Nanobody design against a cyclic phosphodiesterase-like protein

The target is a cyclic phosphodiesterase-like protein from Candidatus Woesebacteria.

Target sequence, possibly one domain of the protein: MEKAYSLWITPNGEAKATLDSSVKDLSAKFHGPTFEPHMTLLGPIYGEIDEIVAKAGLLAKQIKPFQVSLGQIDFSTTYFQCVFVRVQTGTSLLTARSFAQKTFNDTTVFMPHISLYYGNDDIGQRKNIAKSINLPRLEFLADKIIVTPATQNPQEWEHLAEIPLGA

Starting nanobody, numbered sequentially along the chain: QVQLVESGGGLVQAEGSLRLSCLVSGDVSIKLLMGWYRQAPGKQREFVARISASGTTKYADSVRGRFTISKDNSKKTLYLQMGSLQPEDTAVYYCRLVRSDDYWGQGTQVTVSS

A model of the two together, with the target as the first chain:
């Protein structure tokens, strides 16, 4: 199998602290893993890491730092889209996604979100977990792209490169 | 502008040790994917070692256990500690910083005599 990677936008400041706490609290209460909160800008991307990092650098030059605002808590049906907070779509975010798709010849649908909990819970339990979450209104400045391994084990999601936007 | 300058190469007897340094200058973070490559006479450039932004390392099978890659973010310097050197390690060693403009140093010669 060819190795895969993801491009992340990560929260910072108070937004990161709040999201970290939410992930930890949900993991303790509902027995899912802990992991670094992130929004996947694009992934999985298959290929050689050196080439992917180089292309991510070209992509990052095209994107100015931009504001990210979080929306409602929601849930879905897969392990990695289980319970999450939606990222509000704006021109800057959609433009960044469009540049990423062009850079890597991607045509997949974009559903921007930051996961809070991963699991195989049934829909009823996912709904209950989602209802238990009360996040304040969160926002942060997206200022870099993180390249990570796109594996099934969150403990492997190290930062391979941290690439400043607009640089 | 960004420049990578290798140093620390030289002539060493088999089983000896050397430490290579790669100083990165210019307006660039080294929280990027960085590595060492080498090219022996008549051969193509080959991978030696790589270190990620978070510090995770990878080595070519031929050097695992003998070489250690590391970096010092405050000094913007990449290192390669080479131990148990063999004549087959003789090569020009290049440091690399992977970015949109993929940067390479000019190389430093390592010669291991039997």
């Amino acid at each position: 199998m060819e190795k895969a990677y993801s491009l992340w936008i990560t929260p910072n400041g108070e937004a990161k602290a709040t999201l970290d706490s939410s992930v930890k609290d949900l993991s303790a209460k509902f027995h899912g893993p802990t992991f670094e909160p992130h929004m996947t800008l694009l992934g999985p991307i298959y290929g050689e890491i050196d080439e992917i990092v180089a292309k991510a650098g070209l992509l990052a030059k095209q994107i100015k730092p931009f504001q990210v605002s979080l929306g409602q808590i929601d849930f879905s049906t897969t392990y990695f889209q289980c319970v999450f907070v939606r990222v509000q779509t704006g021109t800057s975010l959609l433009t960044a996604r469009s540049f990423a798709q062009k850079t890597f010849n991607d045509t997949t649908v974009f559903m921007p979100h930051i996961s809070l909990y991963y699991g195989n819970d049934d829909i009823g339990q996912r709904k209950n977990i989602a209802k238990s979450i009360n996040l304040p209104r969160l926002e942060f400045l997206a200022d870099k792209i993180i390249v990570t391994p796109a594996t099934q084990n969150p403990q492997e999601w190290e930062h391979l490169a941290e690439i400043p936007l607009g640089a | 502008q960004v420049q990578l300058v290798e140093s620390g190469g030289g002539l060493v007897q088999a089983e000896g040790s050397l430490r290579l340094s790669c100083l990165v200058s210019g307006d660039v973070s080294i929280k990027l994917l960085m590595g060492w490559y080498r090219q022996a006479p008549g051969k193509q450039r080959e991978f030696v070692a790589r270190i990620s932004a978070s510090g995770t390392t990878k080595y070519a099978d031929s050097v695992r256990g003998r070489f250690t890659i590391s970096k010092d973010n405050s000094k913007k310097t990449l290192y390669l500690q080479m131990g148990s050197l063999q004549p087959e390690d003789t090569a020009v060693y290049y440091c690399r910083l992977v970015r949109s403009d993929d940067y390479w140093g000019q190389g430093t010669q390592v010669t291991v005599s039997s």

All structures and binding effects described here are computed predictions, and none is an experimental measurement.

1. The first candidate combines R50M and A53L in the binder's CDR2. R50 forms a salt bridge with target D50, while A53 makes a backbone hydrogen bond with target L160 and rests against A161. The pair is predicted to weaken binding, and the starting design remains the baseline. The model cannot place this candidate on the target with confidence. Methionine cannot keep the salt bridge, and leucine may be too bulky where the two backbones meet, but the effects cannot be separated.

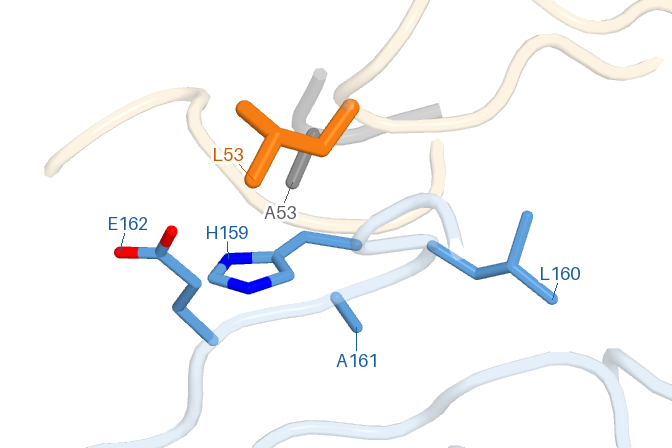
Close-up of A53L near target H159, L160, A161 and E162, with the old side chain in gray, the new one in orange and target residues in blue. In every panel, a dashed line is a polar contact in that particular model; only those that persist from model to model count as bonds in the text.

2. S100D changes a CDR3 serine that lies against G57 and L58 in a target helix and hydrogen bonds to target K61. Computed binding goes up, and S100D enters the baseline. The aspartate keeps the helix contacts, presses against K61 and forms a salt bridge with it, while binder V98 gains contact with target A54. The likely benefit is that a neutral hydrogen bond becomes a charge pair with only a small increase in side-chain size.

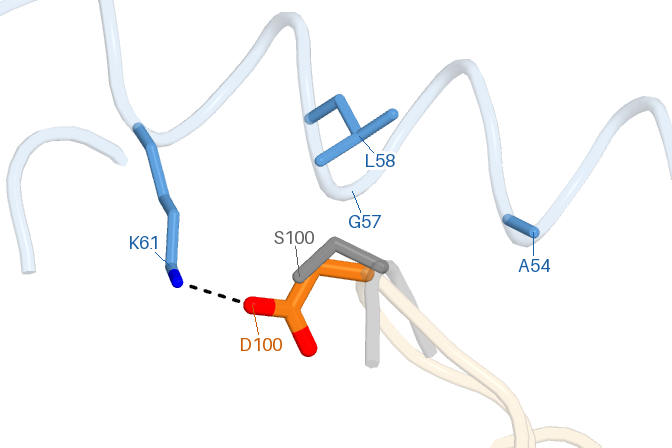
Close-up of S100D with target A54, G57, L58 and K61.

3. D100Q puts a longer, neutral amide in place of the binder aspartate that touches target G57 and L58 and pairs with K61. This candidate ranks far lower in silico and is dropped. No reliable bound arrangement emerges, so there are no new contacts to read. Glutamine gives up the negative charge and adds length, and either could disturb the fit against the helix.

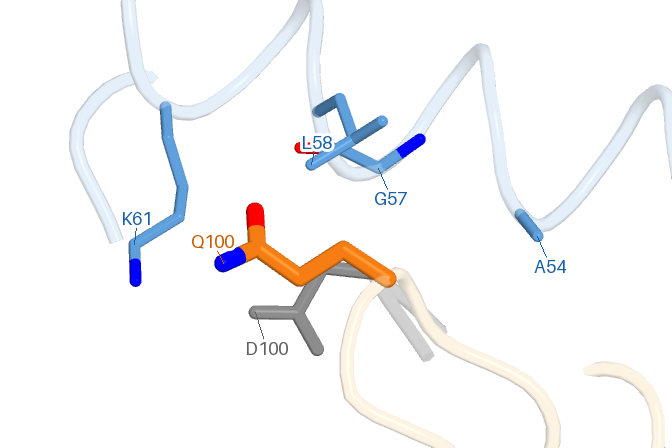
Close-up of D100Q beside target A54, G57, L58 and K61.

4. D100A trims the same binder aspartate, the salt-bridge partner of target K61, to a methyl group. The substitution is computed to be unfavorable, so D100 stays. Alanine still contacts target G57, L58 and K61, and the neighboring binder D101 takes up a salt bridge with K61, as it does in the starting design. This suggests that a charge pair from position 101 does not fully replace one from position 100.

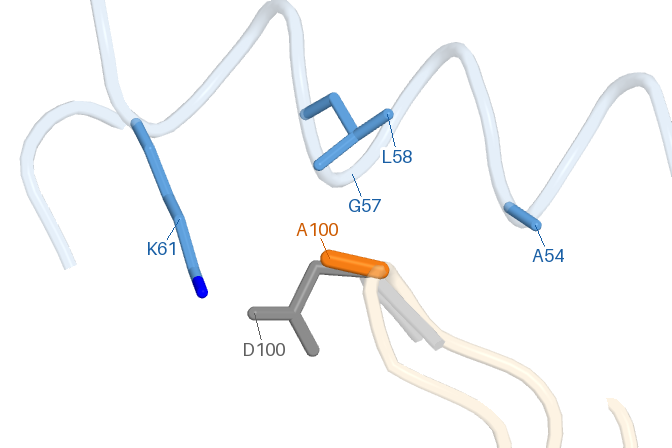
Close-up of D100A, showing target A54, G57, L58 and K61.

5. K31R in CDR1 is tried together with S54N in CDR2. Binder K31 lies against target E162 and shares a backbone hydrogen bond with it, and binder S54 touches target H159 and hydrogen bonds to its backbone. The candidate underperforms by a wide margin in silico, and neither substitution is kept. Its position on the target is uncertain. Both new side chains are larger and could crowd the backbone pairing, although the loss cannot be assigned to either one.

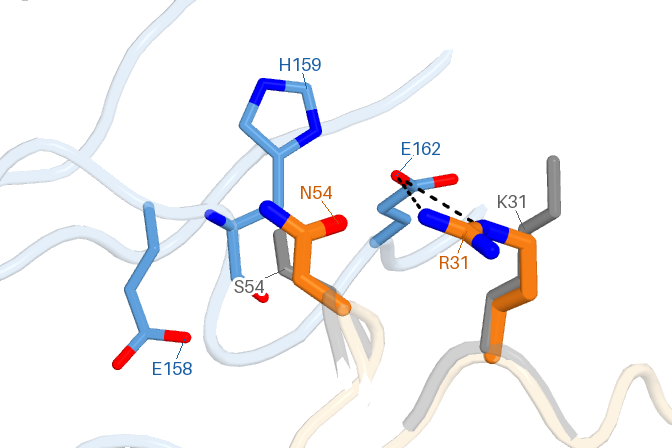
Close-up of S54N and K31R with target E158, H159 and E162.

6. V98I adds a carbon to a CDR3 valine that sits against V53 and A54 on the target helix. It is predicted to strengthen binding and joins S100D in the baseline. Isoleucine keeps those contacts and also reaches target D50. It probably covers this largely nonpolar patch more fully while preserving the branched shape of valine near the backbone.

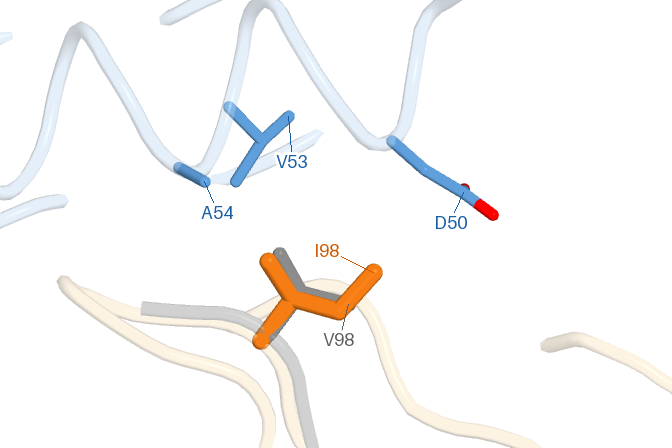
Close-up of V98I against target D50, V53 and A54.

7. A53G removes the methyl group from a CDR2 residue that, in the current baseline, contacts target H159 and A161 and makes backbone hydrogen bonds with H159 and L160. Computed binding goes down sharply, and alanine is retained. Glycine keeps only the bond to L160, although binder S54 gains a hydrogen bond to target E158. The methyl group likely fills a small space against the target, and glycine may also make the loop more flexible.

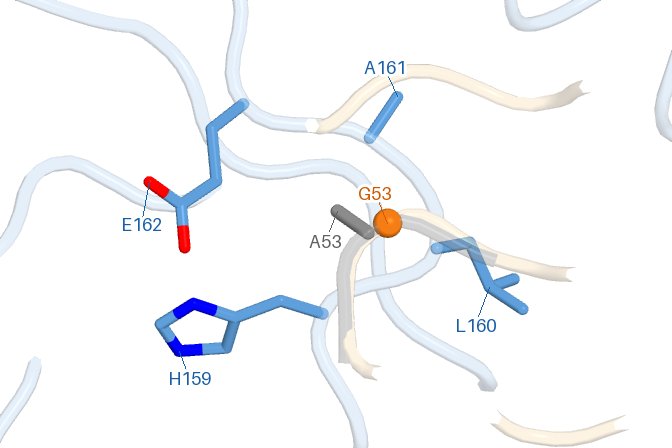
Close-up of A53G with target H159, L160, A161 and E162.

8. A53P places proline at the same binder position, where alanine nestles against target H159 and A161 and pairs with the backbone of H159 and L160. The substitution is computed to be strongly unfavorable and is set aside. The model finds no convincing way to dock this candidate. Proline has no backbone NH to donate and restricts the shape of the chain, both plausible problems for a residue that binds through its backbone.

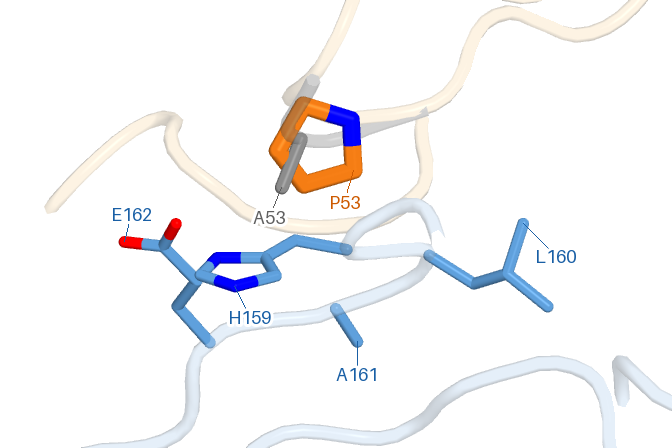
Close-up of A53P near target H159, L160, A161 and E162.

9. L32I exchanges a CDR1 leucine for its isomer. The leucine only grazes the target strand from L160 to I163. The candidate ranks much lower in the predictions, leaving the baseline unchanged. Isoleucine brushes target V53, L160 and A161, and binder S54 picks up a hydrogen bond to target E158. Such faint contacts do not explain so large a loss. Branching closer to the backbone might alter how CDR1 sits against the rest of the nanobody.

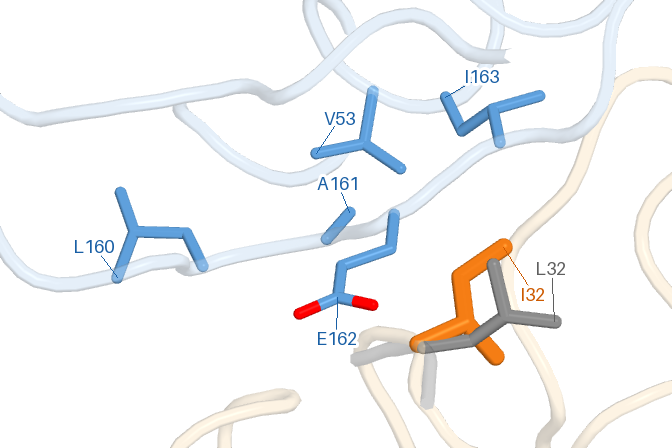
Close-up of L32I with target V53, L160, A161, E162 and I163.

10. S52L replaces a CDR2 serine that hydrogen bonds to target E158 and lies against L160. It is predicted to weaken binding greatly and is not carried forward. The resulting complex is too uncertain to interpret. Leucine might seem a natural neighbor for target L160, but it removes the hydroxyl that serves E158 and probably needs more room than this site offers.

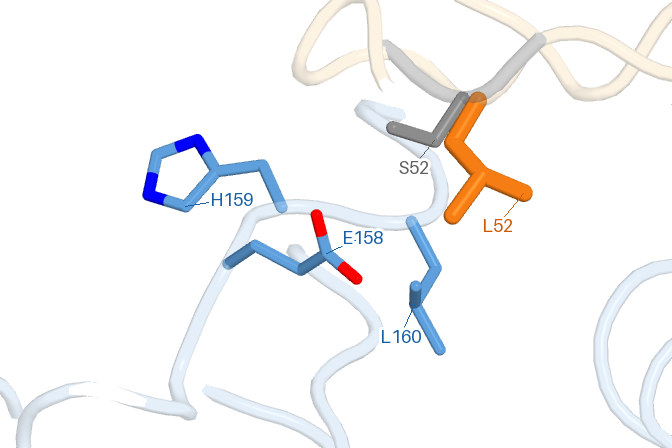
Close-up of S52L beside target E158, H159 and L160.

11. T56L changes another CDR2 residue that touches target E158 and hydrogen bonds to it. This candidate underperforms heavily in silico, so threonine stays. Leucine remains in contact with E158 but cannot form the hydrogen bond, and binder S54 makes one instead. A nonpolar group beside the carboxylate is a likely cost, which the S54 bond does not appear to offset.

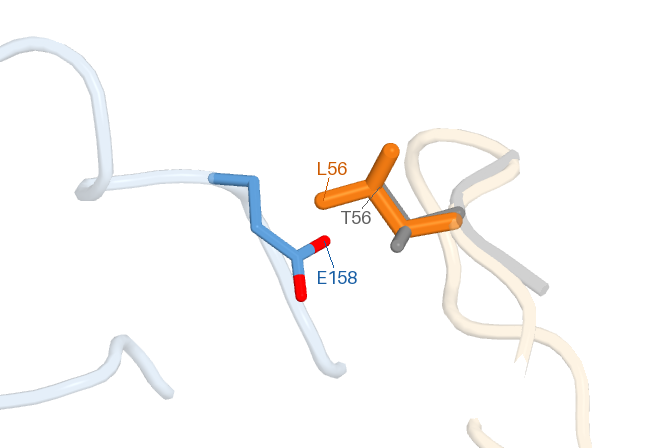
Close-up of T56L with target E158.

12. D100E lengthens by one methylene the CDR3 side chain that rests on target G57 and L58 and forms a salt bridge with K61. Computed binding goes down, and the baseline keeps aspartate. Glutamate contacts the same residues and preserves the salt bridge, so the contacts alone do not account for the difference. The longer chain may pay a greater price in flexibility or strain to reach the same lysine.

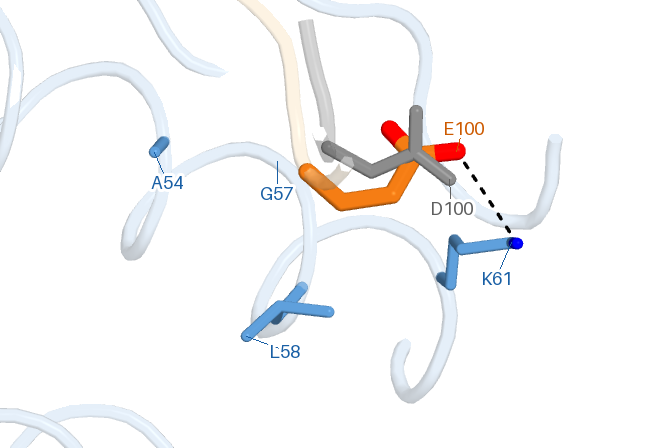
Close-up of D100E with target A54, G57, L58 and K61.

13. D100N swaps the binder carboxylate paired with target K61 for an amide of nearly the same shape. The substitution is predicted to weaken binding considerably and is discarded. Asparagine still touches target G57, L58 and K61 but loses the salt bridge, while binder S54 gains a hydrogen bond to target E158. Together with the other variants, this suggests that position 100 needs both a negative charge and a short reach. The smaller loss with alanine may reflect the stand-in salt bridge from binder D101.

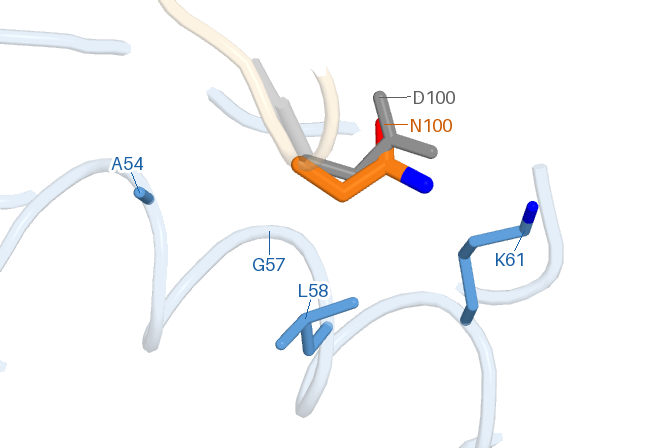
Close-up of D100N beside target A54, G57, L58 and K61.

14. S54Y in CDR2 is combined with R99M in CDR3. Binder S54 contacts target H159 and bonds to its backbone, whereas binder R99 only skims target V53, A54 and G57. The pair is computed to be highly unfavorable, and both are left out. Tyrosine lies against target E158 and H159 and keeps the backbone-to-backbone bond with H159, but the bond from the serine side chain to that backbone gives way to a different hydrogen bond with H159. Methionine makes only slight contact with target A54, and framework Y37 of the binder gains a hydrogen bond to target D50. Losing the serine's close fit is a possible cause, though neither substitution is tested alone.

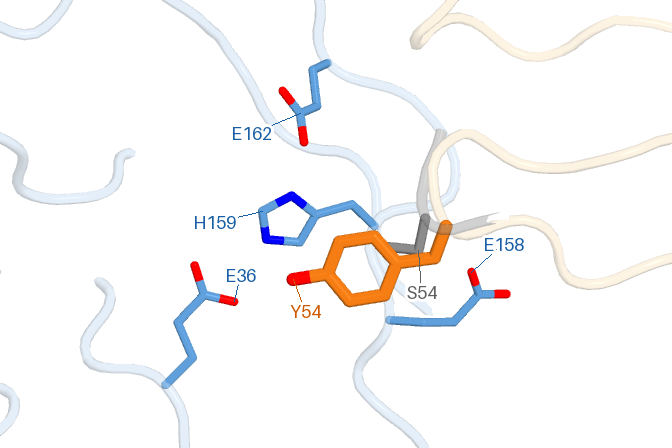
Close-up of S54Y with target E36, E158, H159 and E162.

15. R96Q neutralizes a CDR3 arginine that forms a salt bridge with target D50. Computed binding is essentially unchanged, and the baseline keeps R96. Glutamine loses the salt bridge and has only marginal contact with D50. This charge pair therefore seems to contribute little net benefit, perhaps because it competes with water, in contrast to the pair between binder D100 and target K61.

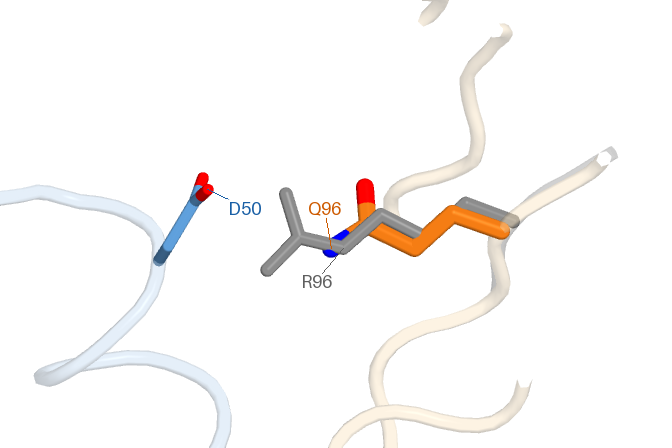
Close-up of R96Q with target D50.

16. R99Y and D102I are introduced together in CDR3. Binder R99 makes only glancing contact with target V53, A54 and G57, and binder D102 has no consistent contact with the target. The candidate outperforms the baseline by a wide margin in silico, and both substitutions are adopted. Tyrosine settles against I163 in the target strand, while isoleucine lightly brushes target D50. The aromatic ring plausibly buries nonpolar surface on I163. The pair also removes a positive charge near target K61 and a negative one near target D50, which may ease repulsion. The share of each substitution is unknown.

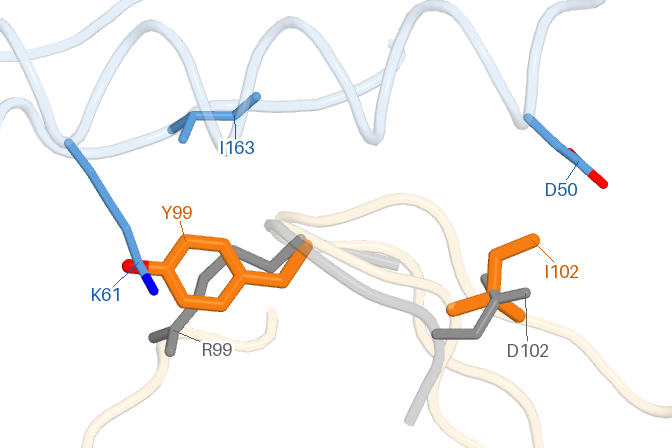
Close-up of R99Y and D102I with target D50, K61 and I163.

17. A53G is tried on the updated baseline, where binder A53 still contacts target H159 and A161 and pairs with the backbone of H159 and L160. The candidate ranks lower in silico, though by less than in candidate 7, and alanine stays. This time glycine keeps both backbone hydrogen bonds, and binder L32 gains contact with target I163, but the close packing against H159 and A161 is again lost. That recurring loss suggests the methyl group matters in its own right.

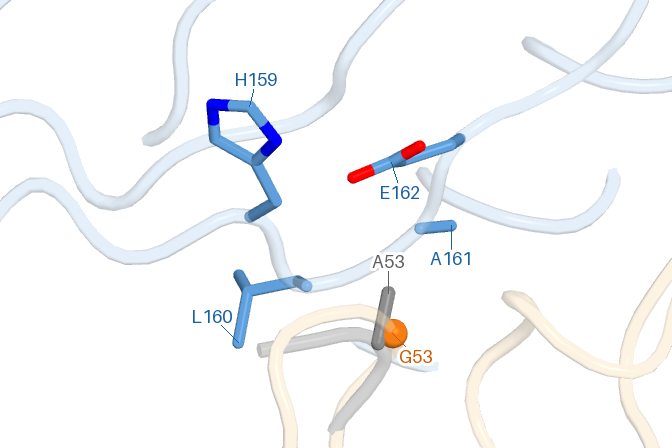
Close-up of A53G on the updated baseline, with target H159, L160, A161 and E162.

The best design overall is candidate 16, which carries V98I, R99Y, D100 from S100D, and D102I. It is predicted to bind much more strongly than the starting nanobody, and its interface is modelled with confidence.

Final sequence: QVQLVESGGGLVQAEGSLRLSCLVSGDVSIKLLMGWYRQAPGKQREFVARISASGTTKYADSVRGRFTISKDNSKKTLYLQMGSLQPEDTAVYYCRLIYDDIYWGQGTQVTVSS

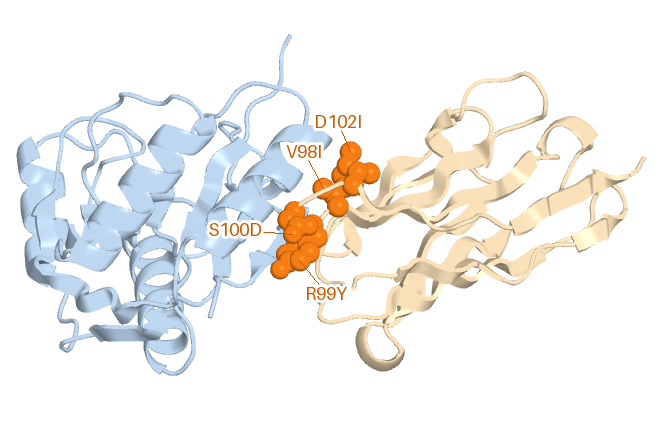
The whole final complex, with the target in pale blue, the binder in pale orange and the side chains that differ from the start as orange spheres.

The predictions favor a binder that engages both the target helix from I49 to K61 and the loop and strand from E158 to I163. Along the helix, they favor a short acidic side chain at binder position 100 to pair with target K61, and isoleucine at 98 to cover target D50, V53 and A54, with binder L33 resting against target I49. Tyrosine at binder position 99 reaches target I163 and is favored in combination with isoleucine at 102. The salt bridge from binder R96 to target D50 appears dispensable.

Along the loop and strand, the predictions favor small side chains that let the backbones pair. Binder A53 and S54 bond to the backbone of target H159, A53 also to L160, and binder K31 to E162, while the hydroxyls of binder S52 and T56 serve target E158. The changes to avoid are glycine or proline at 53, leucine at 52 or 56, isoleucine at 32, and a neutral or longer residue at 100. Larger residues at 53 and 54 also look risky, although they are tested only alongside other substitutions.